Mutating a nanobody against a Colwellia antitoxin domain

The nanobody covers a largely helical surface of the Xre/MbcA/ParS-like toxin-binding domain-containing protein from Colwellia, where aromatic and aliphatic side chains are bordered by polar loops and charged residues. All structures and binding outcomes here come from computation, with nothing measured.

Target sequence: MNSIIEIERCFTQEELDYLMPLLKKWTRNEPEIIIWFNTYQISACSNQTPCKLCDSGEKEALIQYIKHIEFNGFS

Starting nanobody: DVQLQASGGGSVQAGGSLRLSCVASQNISSLDATGWYRQVPGSQRERVALIFFRGPSYAGSVEGRFTISRDNAKNSIYLQMNNLKPEDSAVYYCRALGGGSYWGQGTQVTVSS

This is the structural model for those sequences.
């Protein structure tokens, strides 16, 4: 079952247009992004997965984490 | 928390190779991301190579020429740079991201034509 719908529910279209190109550069393809979103425990976010952060209303922390990887902290 | 020690920079002719090394003071196997960034004066640091999740990935300008690797037993990250070009000249920084963001000291790479 494709979990891309969970990612799409988490973010506005504007956020997706910004975040998905970054994630595709780092993970090389969409299936890897889906696996990461559902399984990867982020140490900087108390070992919560991206999916859990979205479900708990903490998506801003997830967005800042993603930006932090690409840039030296922010733009 | 994590101290990073980068080495391996230097001067080389175009077409040459260099290998950068970065040794971490602590275990790197649990880190979210490890990688190499570079900076020329007047610009922001740019991502060169990154081991993220099930990595690796590269900036388009270095793909096919650079290879990042990680040796968890030695707490080390490497960047093999082949077929170097003058535009690869920059200060190179290793980075670790886990509970915080940590940077190594820069190591200069200079490629002359």
């Amino acid at each position: 079952m494709n979990s891309i719908i969970e990612i799409e529910r988490c973010f506005t279209q504007e956020e997706l247009d910004y975040l998905m190109p970054l994630l595709k550069k780092w993970t090389r393809n969409e299936p890897e992004i889906i696996i990461w979103f559902n399984t990867y425990q982020i140490s900087a976010c108390s070992n919560q997965t991206p999916c859990k952060l979205c479900d708990s209303g903490e998506k801003e922390a997830l967005i800042q984490y993603i930006k932090h990887i690409e840039f030296n902290g922010f733009s | 928390d994590v101290q990073l020690q980068a080495s391996g920079g230097g001067s080389v002719q175009a077409g040459g190779s260099l290998r950068l090394s970065c040794v971490a003071s602590q275990n790197i196997s649990s880190l979210d991301a490890t990688g190499w960034y570079r900076q020329v004066p007047g610009s922001q640091r740019e991502r060169v190579a990154l081991i993220f999740f099930r990595g690796p990935s590269y900036a388009g300008s270095v793909e096919g020429r650079f290879t990042i690797s990680r040796d968890n037993a030695k707490n080390s990250i490497y960047l093999q740079m082949n077929n170097l070009k003058p535009e690869d000249s920059a200060v190179y920084y290793c980075r670790a991201l886990g509970g915080g963001s940590y940077w190594g000291q820069g190591t200069q790479v200079t490629v002359s034509s």

Numbering is sequential along each chain rather than by an antibody scheme, and residues belong to the nanobody unless marked as the target's. Each step is made on, and compared with, the best design so far, called the reference.

The first step is L31->I + P56->A. L31 in CDR1 only grazes target Y40, while the backbone of P56 in CDR2 hydrogen-bonds to target R28. The pair is predicted to stabilize the complex and becomes the reference. I31 remains peripheral and A56 loses the hydrogen bond, but S30 gains a backbone bond to target S43, and L50 packs against target I69. R47 replaces Y37 in bonding to that isoleucine's backbone. The benefit may come from a small resettling of the interface.

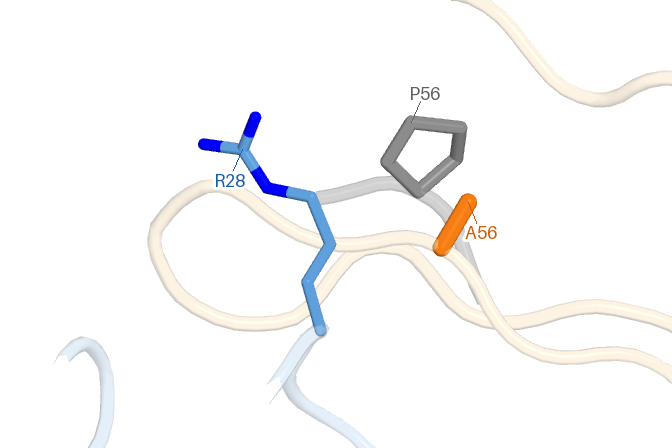
P56->A near target R28, with the old side chain gray, the new one orange and the target's residues blue. Here and below, any dashes link polar atoms that lie close in one sampled model; the description keeps to bonds found in a majority of the models.

Next comes G99->R + S101->D in CDR3, where G99 brushes target S43 and A44, and S101 rests against target H68. This is predicted to stabilize the complex greatly, and both mutations carry forward. R99 packs against target S43, D101 adds a hydrogen bond to target H68, and D32 engages target I42, S43 and A44 more closely. A carboxylate is a natural partner for histidine, although the credit cannot be divided between the mutations.

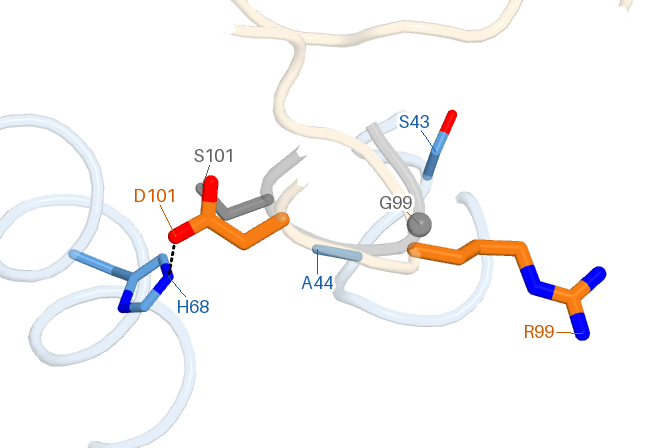
S101->D and G99->R with target S43, A44 and H68.

Step three is D32->S + G55->Y. D32 in CDR1 hydrogen-bonds to target Y40, S43 and the backbone of S43 and A44, while lying against target I42 and Y65. G55 in CDR2 hardly meets target W26. Strong destabilization is predicted, and no reliable binding pose emerges. Serine probably cannot reproduce the aspartate's network, and tyrosine may crowd CDR2.

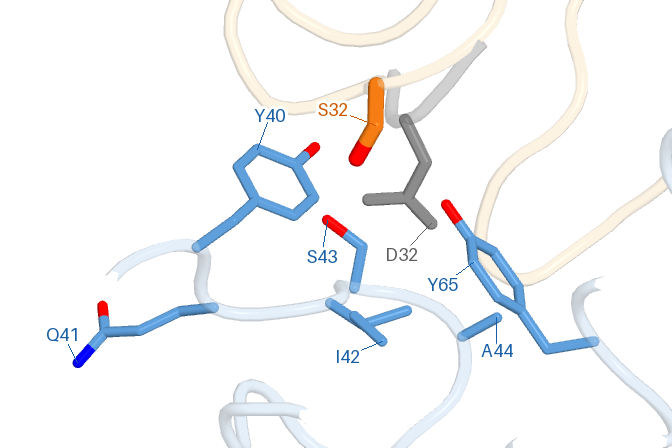
D32->S overlaid on the reference pose, with target Y40 through A44 and Y65.

In S30->T + F53->Y, the old serine bonds to target S43 through its backbone, and the CDR2 phenylalanine sits against target I35, W36 and Y40. Predicted stability is essentially unchanged, so the reference stays. T30 keeps the backbone bond, and Y53 loses target I35 but retains W36 and Y40. Preserving the ring seems sufficient here.

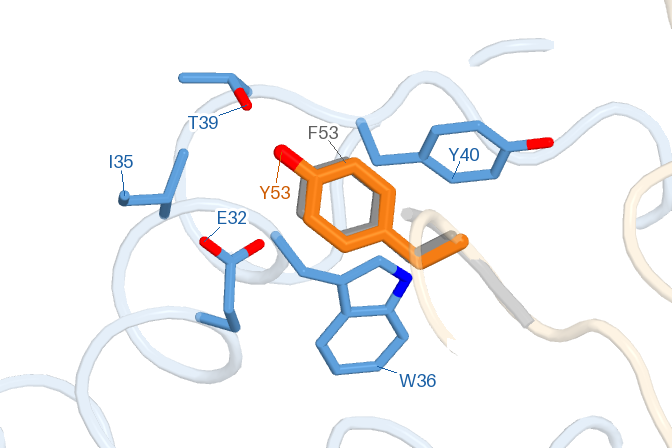
F53->Y with target E32, I35, W36, T39 and Y40.

G55->V + R99->N replaces the glycine near target W26 and the arginine lying against target S43. The change is predicted to destabilize the complex. V55 reaches target T27, R28 and E32, and N99 still contacts target S43, but R47 and L50 lose their hold on target I69. The new packing may come at the cost of shifting the binder.

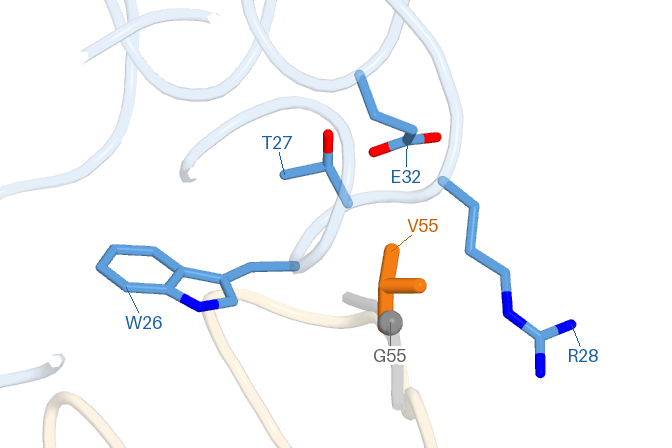
G55->V with target W26, T27, R28 and E32.

Step six, D32->Y + L97->T, changes the aspartate bonded to the target's S43 loop and a CDR3 leucine that covers target H68 and I69. The complex is predicted to be much less stable, with no dependable pose. Tyrosine is likely too bulky for the aspartate's site, while threonine offers less nonpolar surface than leucine.

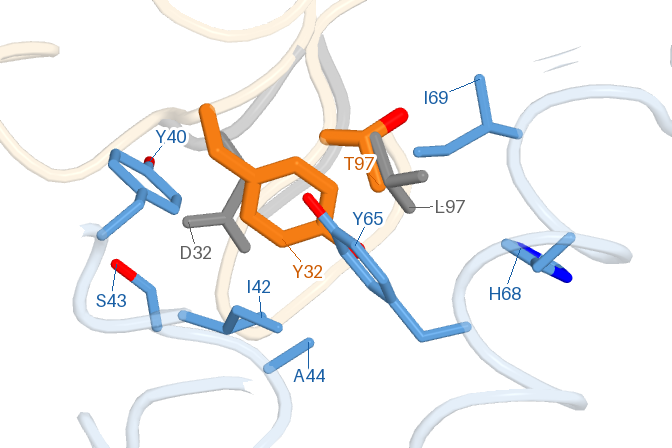
D32->Y and L97->T overlaid on the reference pose, with target Y40, I42, S43, A44, Y65, H68 and I69.

L97->S + G98->W alters that same leucine on target H68 and I69, plus a glycine that skims target A44. These mutations are predicted to destabilize the complex. S97 scarcely reaches target H68, W98 only brushes target S43 and A44, and framework W103 leaves target N72. The tryptophan apparently does little to replace the lost hydrophobic packing.

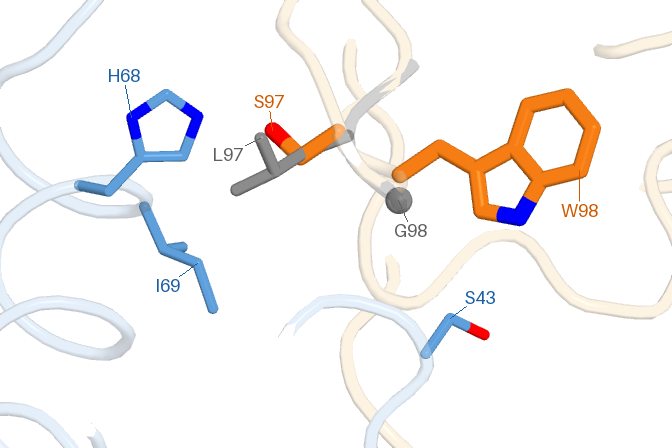
L97->S and G98->W with target S43, H68 and I69.

Then comes R54->W + R95->E. R54 in CDR2 forms a salt bridge with target E32, and R95 in CDR3 hydrogen-bonds to the backbone of target H68 and I69. The prediction is severe destabilization, leaving the pose uncertain. Tryptophan cannot form the salt bridge, and glutamate cannot donate hydrogen bonds to backbone carbonyls, so either loss could matter.

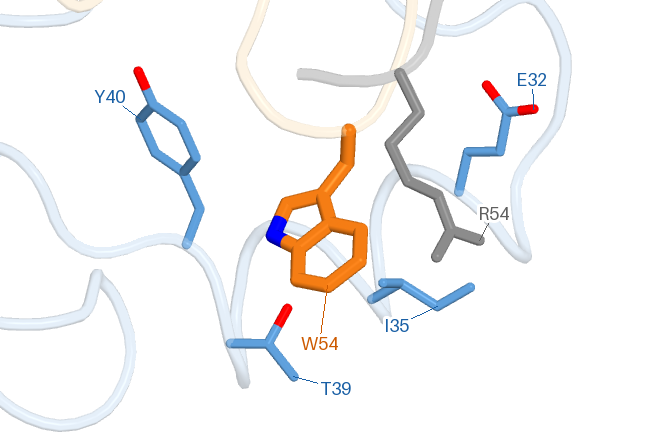
R54->W with target E32, I35, T39 and Y40.

R54->Y + R95->F puts aromatic rings in place of the same arginines, the partners of target E32 and the H68 and I69 backbone. This too is predicted to destabilize the complex greatly, and no convincing pose is found. Neutral rings presumably cannot replace both sets of polar interactions.

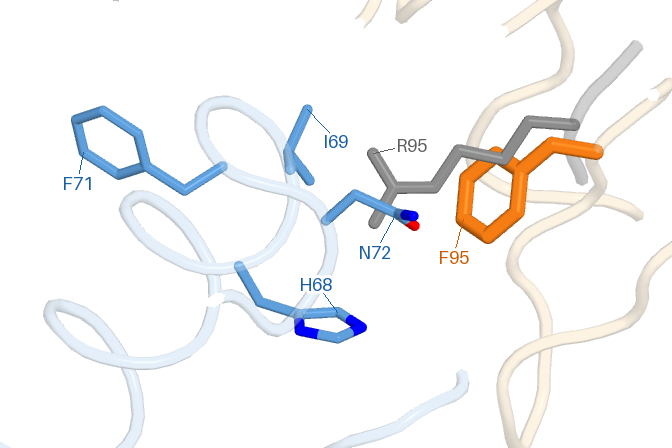
R95->F with target H68, I69, F71 and N72.

Step ten is S57->Y + R95->F. S57 in CDR2 lightly touches target K25, W26 and R28, while R95 bonds to the target's H68 and I69 backbone. Destabilization is predicted, though a pose survives. Y57 packs against target K25 and W26, and F95 against target N72. The backbone bonds from position 95 disappear, as does the one from D32 to target A44, and new bonds elsewhere apparently do not compensate. Since F95 is compatible with a pose here, losing R54 probably contributes to the collapse in step nine, unless Y57 is providing a rescue.

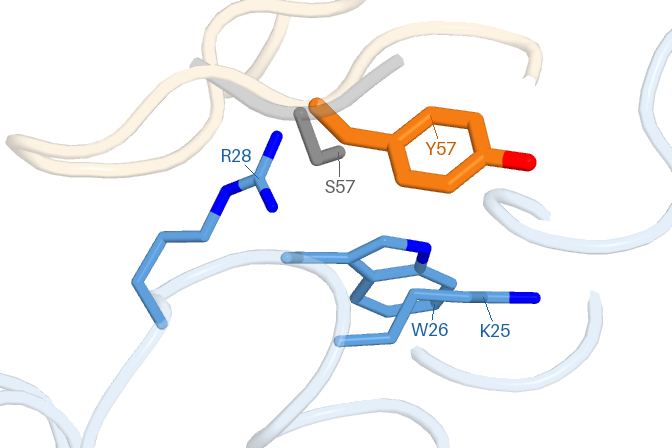
S57->Y with target K25, W26 and R28.

D32->I + F52->W changes the aspartate at the target's S43 loop and a CDR2 phenylalanine nestled among target L23, W26, T27, W36 and I69. The pair is predicted to destabilize the complex heavily, and the binder cannot be placed with confidence. Isoleucine has no side-chain hydrogen bonds to offer, and tryptophan may overfill the phenylalanine's pocket.

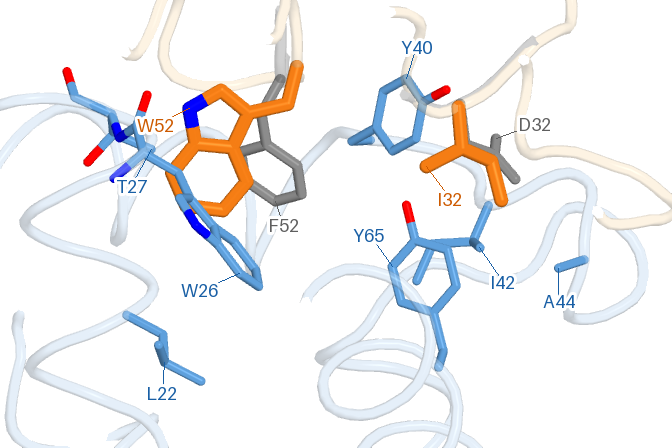
D32->I and F52->W overlaid on the reference pose, with target L22, W26, T27, Y40, I42, A44 and Y65.

With D32->E + F53->A, the residues replaced are that hydrogen-bonded aspartate and the ring against target I35, W36 and Y40. A large loss of stability is predicted, with no trustworthy pose. Glutamate keeps the charge but may overreach, while alanine removes the ring's packing, so the result does not isolate the effect of a longer acid.

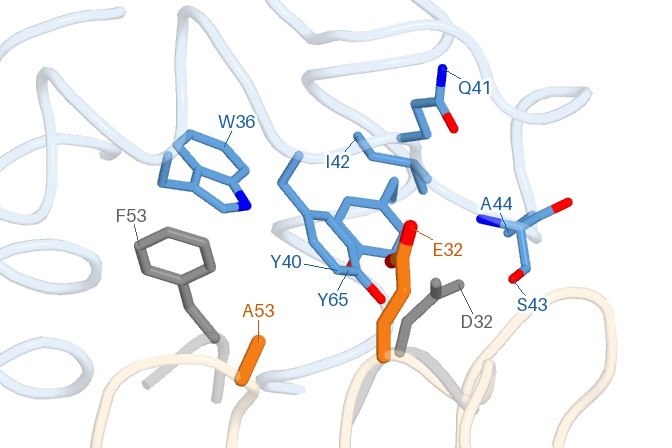
D32->E and F53->A overlaid on the reference pose, with target W36, Y40 through A44 and Y65.

Step thirteen, D32->F + A56->D, pairs the aspartate's site at target Y40, S43 and A44 with an alanine just touching target W26 and R28. It is predicted to destabilize the complex sharply, again without a clear pose. Position 32 is the likelier cause, since phenylalanine cannot make the polar contacts and A56 has little to lose.

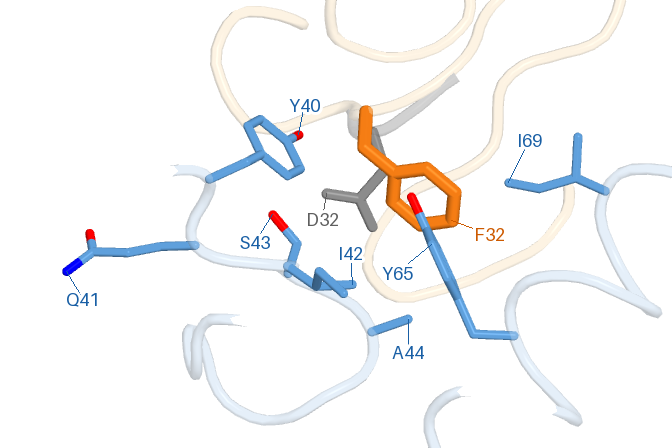
D32->F overlaid on the reference pose, with target Y40 through A44, Y65 and I69.

F52->D + G55->N replaces the ring between target W26, W36 and I69 and the glycine at the edge of target W26. The predicted complex is far less stable and has no well-defined pose. Burying a carboxylate among nonpolar side chains should be costly, and the loop may also need its glycine.

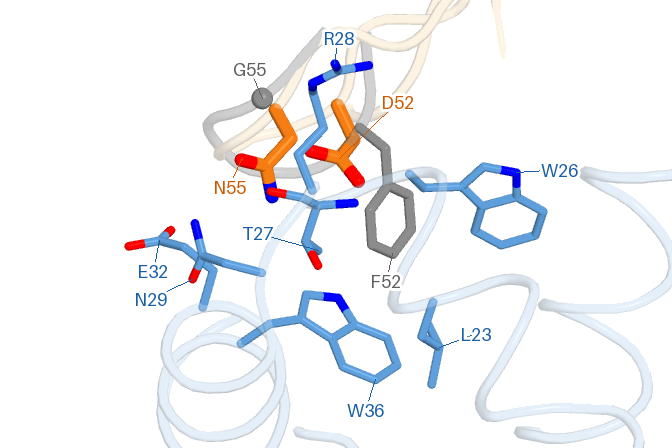
F52->D and G55->N overlaid on the reference pose, with target L23, W26 through N29, E32 and W36.

In F53->I + G98->S, the old phenylalanine contacts target I35, W36 and Y40, and the glycine barely reaches target A44. Major destabilization is predicted, and the pose is unresolved. Given that tyrosine is tolerated at 53, the site seems to need a flat ring more than hydrophobicity alone, though S98 may contribute.

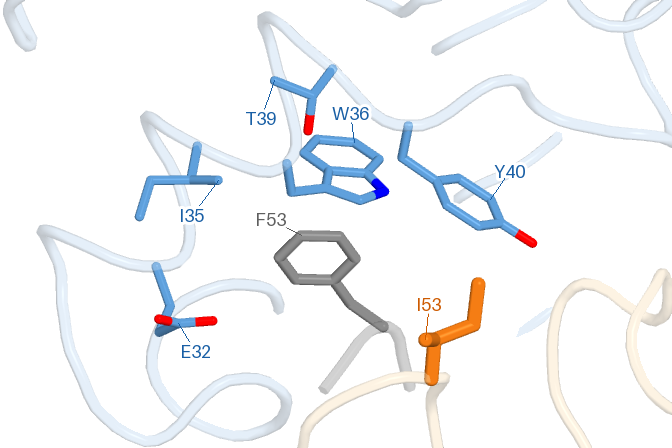
F53->I with target E32, I35, W36, T39 and Y40.

Step sixteen is L97->W + G98->M, changing the leucine over target H68 and I69 and the glycine beside target A44. The pair is predicted to stabilize the complex and becomes the reference. W97 packs against target I69, while M98 only skims target S43 and A44. F52 now reaches target I66 and S57 rests against target K25. R47 loses its salt bridge with target E70 but also escapes the like charge of target K25. Improved hydrophobic seating is plausible, although the contacts do not fully explain the gain.

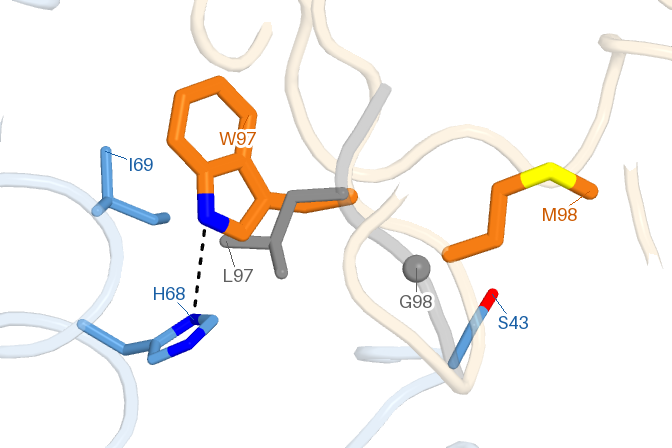
L97->W and G98->M with target S43, H68 and I69.

The best design overall carries L31->I + P56->A + L97->W + G98->M + G99->R + S101->D. It is predicted to form a far more stable complex than the starting nanobody, with a confidently modelled interface.

Final nanobody: DVQLQASGGGSVQAGGSLRLSCVASQNISSIDATGWYRQVPGSQRERVALIFFRGASYAGSVEGRFTISRDNAKNSIYLQMNNLKPEDSAVYYCRAWMRGDYWGQGTQVTVSS

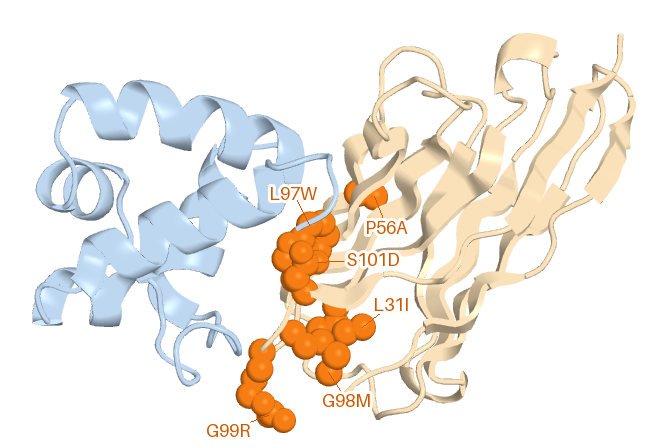
The whole final complex, with the target pale blue, the nanobody pale orange and side chains that differ from the start as orange spheres.

For this target, the predictions favor a hydrophobic core held by well-placed polar groups. The core has F52 among target W26, W36 and I69, phenylalanine or tyrosine at 53 against target W36 and Y40, and a large nonpolar residue at 97 over target I69. Around it, they favor D32 at the target's Y40 to A44 loop, R54 opposite target E32, R95 bonding to target backbone (at F71 in the final design), and R99 together with D101 at target S43 and H68. They disfavor replacing D32, F52 or G55, removing the ring at 53, putting a small polar residue at 97, and giving up the arginines at 54 and 95. Because every mutation comes with a partner, these preferences for individual positions remain inferences.